# Reshaping an antibody against an FeS cluster biogenesis protein

The antibody covers a surface formed by a glutamate-bearing helix, a largely hydrophobic strand and neighbouring loops. This surface belongs to the target, the FeS cluster biogenesis domain-containing protein of Dehalococcoidia bacterium DG_22. All structures and binding effects here come from computation, not measurement.

Target: MVTVTDRATQELRNMLAEASPEEGQTLRLVARAEGGFAVGLDQVRGDDKVVEAGGERVLVIASGLAETLEGAVIDVQETETGPKLTIS

Starting antibody Fv: VH: QVQLQQSGAEVKKPGESLKISCKGSGYGFTVHMFGWVRQMPGKGLEWMGIIWQRRNDIRYSPSFQGQVTISADKSISTAYMQWSSLKASDTAMYYCARGLWPYWDLDSLFWHVVLDIWGQGTMVTVSS VL: DIQMTQSPSTLSASVGDRVTITCRASQSIGSFLAWYQQKPGKAPKLLIYQASRLQSGVPSRFSGSESGTEFTLTISSLQPDDFATYYCQQVYTDPYTFGQGTKLEIK

Here is the predicted structure of the unmutated complex.
């Protein structure tokens, strides 16, 4: 199972607010074709893994990607330019 | 619906100071990032800088670093641009816009910001 | 700084024409490119973000594509409302530079 820390759920909430989501949208984690990861606005699908913060949906992960991320941790690292989401 | 209302047109003389404003409003919604764009008469668009209110992070184009000051007051959803001493070459239309980032690359430290909602512009005329 | 070069600078076309405007980045910017439309005396309007994604409320005759560092805005059938100046902007990293613009005029 992918783990999302409390720090990461709060940062995801902030990012979602700053993205100005439309009704039914949240952030989706995607694997990039060239490697690495990104998040972007998308609608929730029925088979998504859902991450919540304070009862609010903040991130979804397609079931296939969630399986490949077994044991991974989504966290935050503080940097000079602010918090940065990490996957390790 | 988010709207950006900019302060009115200004006619100034060289050496004078100026502060112009950009206020965001909308149903239960705050503007988190304000970008500023200059357009000199008959010319194209020039990116000046951006302020990200949550992080108090201000980034300037090198062409404008030290030439203007960008600031914001989060409590009233308002961003500002200031000149301490205007020049005739500052004559231009100044737009503010909401910064929005619909896609975050987790491997990058850079913001991939688009300007989706624009204010009406503030015309600044500086002449002696 | 990443330079954005638009071509052509001016384009004359008739209603109904298919129009293409090109923007080239001086280095790789991925898909982090936006297109804006500006009419005289008006603020710019976002048309396309992430190279090819259409902003809400923008007509479907507008589309964007990319190949390497070259980006193309296409209007499939030009309408009277489309005569304006078009700008690309790289949104990969600050400073988020604009192209110099392409003025689309009625023939």
């Amino acid at each position: 199972m992918v783990t999302v820390t409390d720090r990461a759920t709060q940062e995801l909430r902030n990012m979602l607010a700053e993205a100005s989501p439309e009704e039914g949208q949240t952030l989706r984690l995607v694997a990039r074709a060239e490697g690495g990861f990104a998040v972007g606005l998308d609608q929730v699908r029925g088979d998504d893994k859902v991450v919540e913060a304070g009862g609010e949906r903040v991130l979804v992960i397609a079931s296939g990607l969630a399986e490949t991320l077994e044991g991974a941790v989504i966290d935050v690292q503080e940097t000079e330019t602010g918090p940065k989401l990490t996957i390790s | 619906q988010v709207q950006l209302q900019q302060s009115g047109a200004e006619v100034k003389k060289p050496g004078e100071s100026l502060k112009i404003s950009c206020k965001g409003s909308g149903y239960g919604f705050t503007v988190h990032m304000f970008g500023w764009v200059r357009q000199m008469p008959g010319k194209g668009l020039e990116w000046m800088g951006i302020i990200w209110q949550r992080r108090n992070d201000i980034r300037y184009s090198p062409s404008f670093q030290g030439q203007v000051t960008i600031s914001a007051d989060k409590s009233i959803s308002t961003a500002y641009m200031q000149w301490s001493s205007l020049k005739a070459s500052d004559t231009a239309m100044y737009y503010c816009a909401r910064g929005l980032w619909p896609y975050w690359d987790l491997d990058s430290l850079f913001w991939h910001v688009v300007l989706d909602i624009w204010g009406q512009g503030t015309m600044v005329t500086v002449s002696s | 700084d990443i330079q954005m070069t638009q071509s052509p600078s001016t384009l004359s076309a008739s209603v109904g024409d298919r129009v293409t405007i090109t923007c080239r980045a001086s280095q790789s910017i991925g898909s982090f490119l936006a297109w804006y439309q500006q009419k005289p005396g008006k603020a710019p309007k976002l048309l396309i973000y992430q190279a090819s994604r259409l902003q809400s409320g923008v007509p479907s005759r507008f589309s964007g594509s990319e190949s390497g560092t070259e980006f193309t805005l296409t209007i499939s059938s030009l309408q009277p409302d489309d005569f304006a100046t078009y700008y690309c902007q790289q949104v990969y990293t600050d400073p988020y530079t604009f192209g110099q613009g392409t003025k689309l005029e009625i023939k």

Antibody residues are marked heavy or light and numbered sequentially along each chain; all others are the target's. Each step tries a set of swaps on the incumbent, the best design so far.

## Step 1: heavy W101D and S108A

Does this variant bind worse than the starting design?

Prediction: Yes, far worse. In CDR-H3, heavy Trp101 only grazes target Glu18 and Ala19, and heavy Ser108 makes no lasting contact. The variant cannot be placed reliably, so repulsion between the new aspartate and Glu18 is only a possible cause.

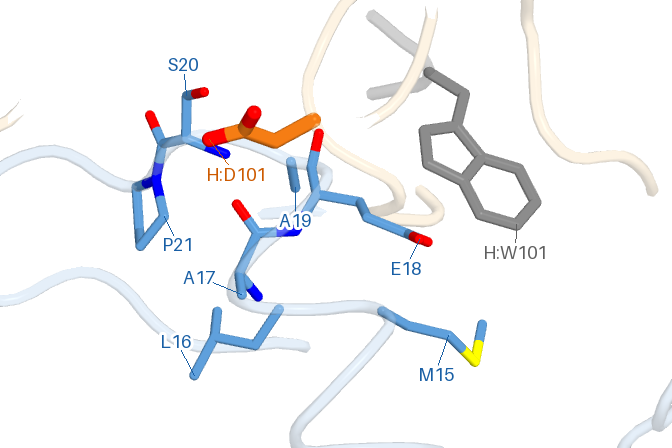
Heavy W101D overlaid on the earlier pose near target Glu18 and Ala19, with the old side chain gray, the new orange and the target's residues blue. Dashes in these pictures mark polar contacts in a single prediction; the discussion ignores those that don't recur across predictions.

## Step 2: heavy M33I and W104Y

Are these swaps good or bad for binding?

Prediction: Neither, so the incumbent stays. Like the tryptophan, heavy Tyr104 rests against target Met15 and Val39 and shares a backbone hydrogen bond with Val39, which suggests some freedom in this side chain. Heavy position 33 has no steady contact either way.

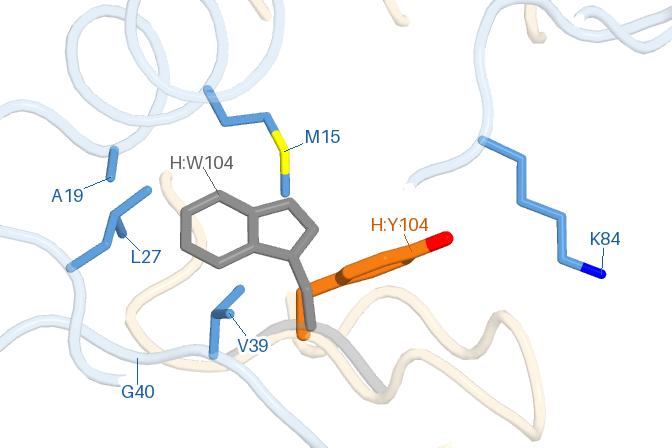
Heavy W104Y beside target Met15 and Val39.

## Step 3: heavy L100M and light Q55K

Is this pair neutral for binding?

Prediction: No, it is highly beneficial, and both swaps carry forward. In CDR-L2, light Lys55 forms a salt bridge with target Glu22, where glutamine had no steady partner. Heavy position 100 shifts from target Ala19 to Ser20, and heavy Trp101 and Pro102 gain backbone bonds to Glu18 and Leu41, respectively. The new charge pair and backbone bonds plausibly outweigh losses that include a salt bridge to Arg32, but neither swap is isolated.

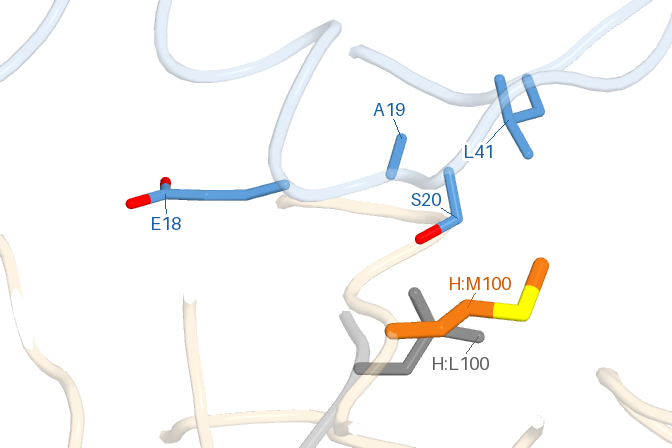
Heavy L100M near target Ala19 and Ser20.

## Step 4: heavy M100I and L106F

Do these swaps improve or worsen binding?

Prediction: They worsen it. Heavy Ile100 returns to target Ala19. Heavy Phe106 keeps leucine's contacts around Phe37 and Leu85 and adds Leu29, Ala38 and Thr86, while heavy Arg55 loses Gly82 and Pro83. The larger ring may buy local packing at the expense of fit elsewhere.

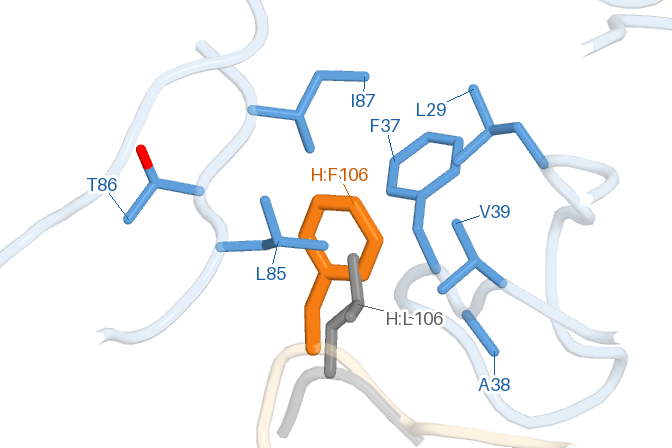
Heavy L106F among target Leu29, Phe37 and Leu85.

## Step 5: heavy W52Y and D116L, light Y49Q

What do these swaps do to affinity?

Prediction: They lower it sharply. In the incumbent, heavy Trp52 of CDR-H2 lies against target Glu18 and hydrogen-bonds to it. Heavy Asp116 skims Ser20, and light Tyr49, a framework residue, skims Gln25 and Leu41. The variant has no dependable pose, leaving the cause unresolved.

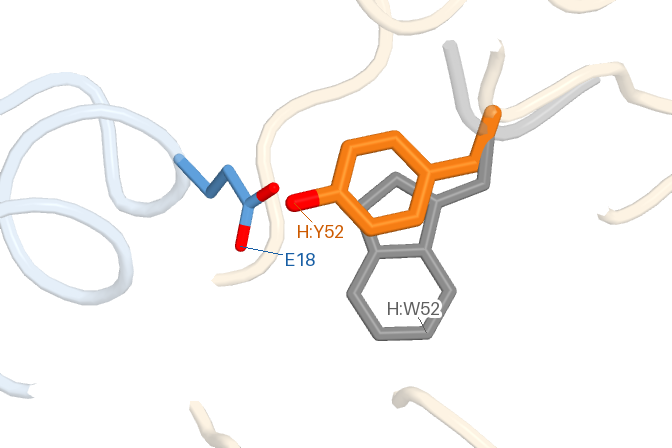
Heavy W52Y overlaid on the earlier pose beside target Glu18.

## Step 6: heavy W52V, W101M and P102V

Does this trio strengthen the antibody's hold?

Prediction: Yes, and it becomes the incumbent. Heavy Val52 gives up the hydrogen bond to target Glu18, so that bond appears dispensable. Heavy Met101 moves its backbone bond from Glu18 to Ala19 and packs there, while heavy Val102 keeps the backbone bond to Leu41 without proline's packing. Heavy Met100 now reaches Glu22 and Leu41. A better-seated CDR-H3 may explain the gain.

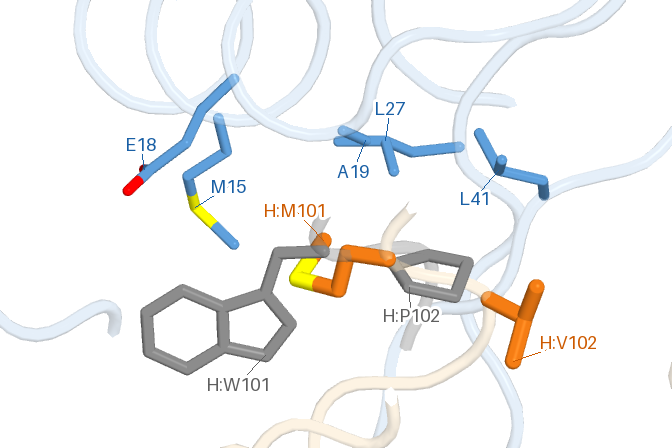
Heavy P102V and W101M near target Glu18, Ala19 and Leu41.

## Step 7: heavy R98G, G99R and D107N

Is this variant worse at binding than the incumbent?

Prediction: Yes, much worse. Beforehand, heavy Arg98 leans on target Ser20, heavy Gly99 brushes Ala19 and Ser20, and heavy Asp107 bonds to the Phe37 backbone. No reliable pose emerges afterward. Putting arginine in glycine's place could crowd the base of CDR-H3.

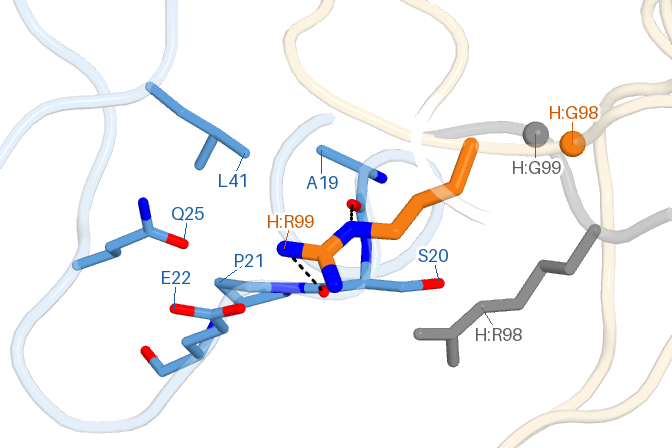
Heavy G99R and R98G near target Ala19 and Ser20.

## Step 8: heavy R98D and light L54W

Good or bad for binding?

Prediction: Bad. Heavy Asp98 loses arginine's contact with target Ser20, and heavy Met100 lets go of Glu22 and Leu41. Light position 54 hardly reaches Glu22 before or after. Reversing a positive charge near this acidic surface may unsettle the loop.

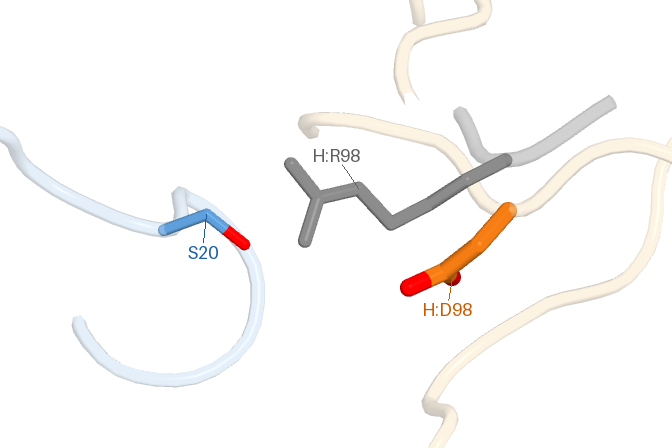
Heavy R98D with target Ser20.

## Step 9: heavy G99D, L106A and D107Y

Is this a neutral change for binding?

Prediction: No, it is severely detrimental. In the incumbent, heavy Leu106 nestles among target Phe37, Ala38, Val39 and Leu85, heavy Asp107 bonds to Phe37, and heavy Gly99 sits near Ser20. Alanine probably underfills the hydrophobic patch, though three swaps and an uncertain pose prevent assigning blame.

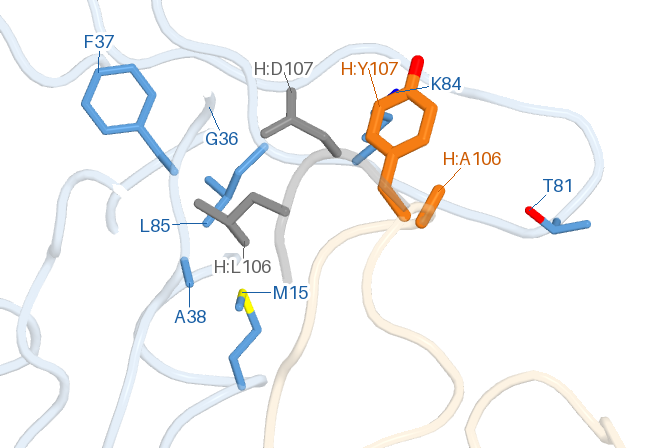
Heavy L106A and D107Y overlaid on the earlier pose near target Phe37, Lys84 and Leu85.

## Step 10: heavy V52G and V102N

Does binding improve or worsen with this pair?

Prediction: It worsens. Heavy Gly52 loses valine's faint touch on target Glu18. Heavy Asn102 drops the backbone bond to Leu41 and merely grazes Gly40, and heavy Leu109 leaves Lys84. A polar side chain may seat the loop against Leu41 less well than valine or proline does.

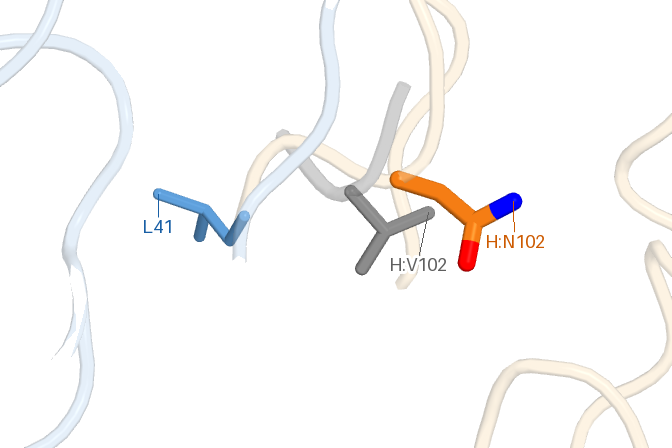
Heavy V102N beside target Leu41.

## Step 11: heavy W104M and W111S

What happens to affinity with these swaps?

Prediction: It rises, and both carry forward. Heavy Met104 keeps the backbone bond to target Val39 but sheds tryptophan's packing on Met15. Heavy position 111 has no steady contact in either form. Heavy Asp107 trades its hydrogen bond with Phe37 for one with Lys84. These contacts do not clearly explain the gain.

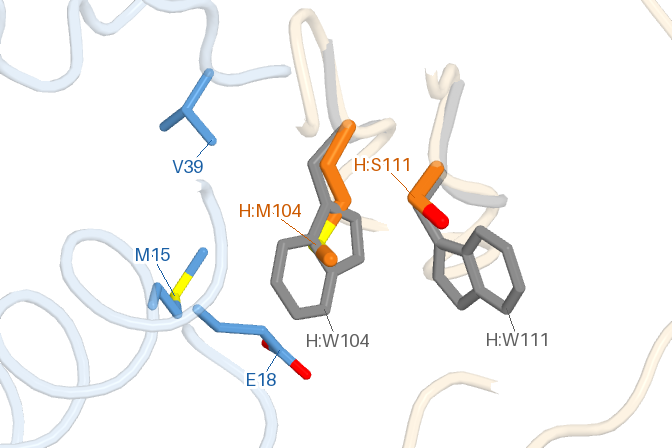
Heavy W104M and W111S with target Met15, Glu18 and Val39.

## Step 12: heavy V52A and L106Q, light L54M

Do these swaps tighten the antibody's grip?

Prediction: No, binding weakens. Heavy Gln106 holds target Phe37 and adds a hydrogen bond to its backbone, but loses leucine's packing on Ala38, Val39 and Leu85. Heavy position 52 and light position 54 remain marginal contacts. A polar amide seems poorly suited to this hydrophobic patch.

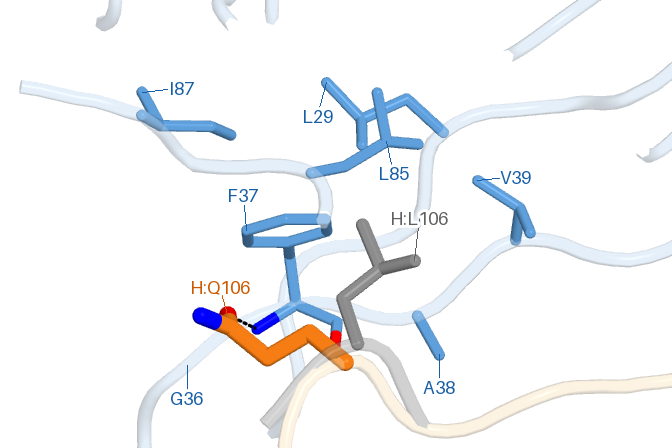
Heavy L106Q among target Phe37, Ala38, Val39 and Leu85.

## Step 13: light L54G and S56R

Does this variant bind worse than the incumbent?

Prediction: No, they are comparable, and the incumbent stays. Light Arg56 keeps its backbone bond to target Glu22 and replaces serine's side-chain hydrogen bond with packing, perhaps an even trade. Light Gly54, like leucine, scarcely meets Glu22.

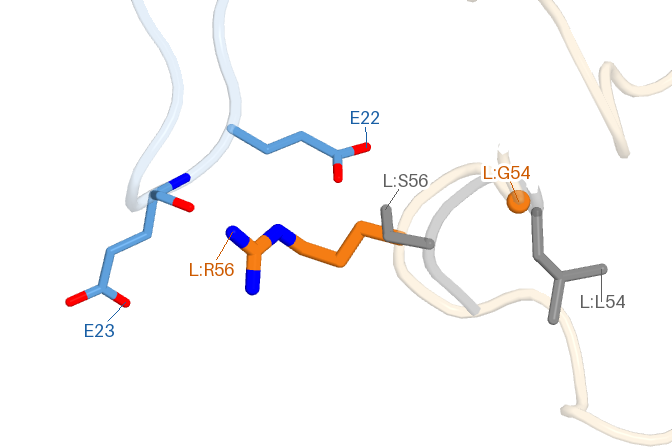
Light S56R and L54G near target Glu22 and Glu23.

## Step 14: heavy R55Q and L109I, light Y49V

Is this set good or bad for binding?

Prediction: Very bad. Heavy Gln55 loses arginine's salt bridge to target Glu11 and its bond to the Pro83 backbone. Heavy Ile109 loses Lys84, and light Val49 cannot supply tyrosine's hydrogen bonds to Glu22 and Gln25. A new salt bridge from light Arg53 to target Asp42 apparently cannot offset losses at three sites.

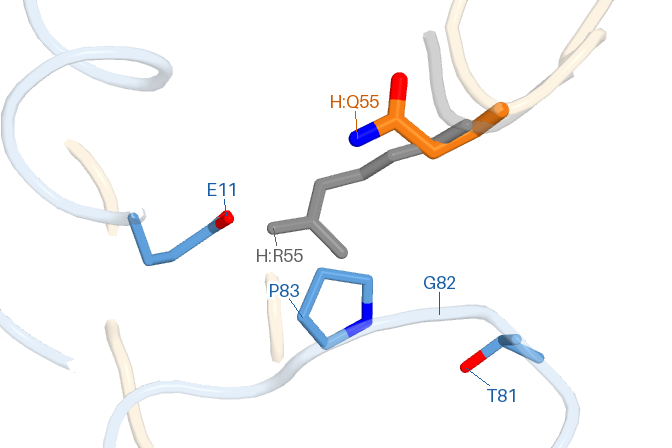
Heavy R55Q near target Glu11, Thr81 and Pro83.

## Step 15: heavy R54D, light Y49F and K55D

Are these swaps neutral as far as binding goes?

Prediction: No, they are strongly detrimental. Heavy Arg54 bridges target Glu11 and Glu18, and light Lys55 bridges Glu22. The aspartates instead put negative charge beside Glu18 and Glu22, probably turning attraction into repulsion. Light Phe49 also lacks the hydroxyl that bonds to Glu22 and Gln25.

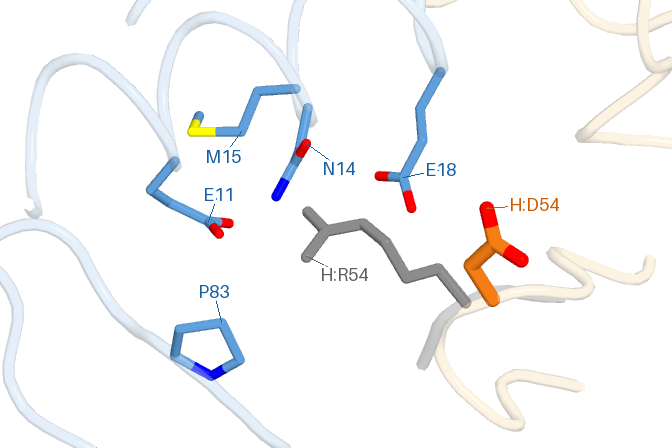
Heavy R54D near target Glu11 and Glu18.

## The final design and what the target wants

The best design comes from step 11 and is predicted to bind far better than the start. It carries heavy W52V, L100M, W101M, P102V, W104M and W111S, plus light Q55K.

Final sequence: VH: QVQLQQSGAEVKKPGESLKISCKGSGYGFTVHMFGWVRQMPGKGLEWMGIIVQRRNDIRYSPSFQGQVTISADKSISTAYMQWSSLKASDTAMYYCARGMMVYMDLDSLFSHVVLDIWGQGTMVTVSS VL: DIQMTQSPSTLSASVGDRVTITCRASQSIGSFLAWYQQKPGKAPKLLIYQASRLKSGVPSRFSGSESGTEFTLTISSLQPDDFATYYCQQVYTDPYTFGQGTKLEIK

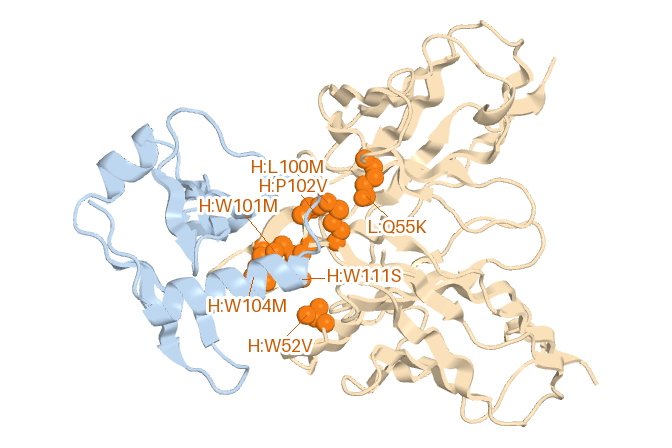
The final complex, with the target pale blue, the antibody pale orange and the changed side chains as orange spheres.

The predictions favor positive side chains facing the target's glutamates: heavy Arg54 and Arg55 at the helix bearing Glu11 and Glu18, and light Lys55 at Glu22, supported by the hydroxyl of light Tyr49.

They also favor a CDR-H3 whose backbone bonds to target Leu41, Val39 and Phe37 through heavy positions 102, 104 and 106. The preferred side chains are nonpolar and moderate in size: methionine at heavy 100, 101 and 104, valine at heavy 102, and leucine at heavy 106.

The modelled results argue against acidic residues near the glutamates, disturbing heavy Arg98 and Gly99, asparagine at heavy 102, and a tiny, polar or aromatic replacement for heavy Leu106. Because every step combines swaps, each single-position preference remains an inference.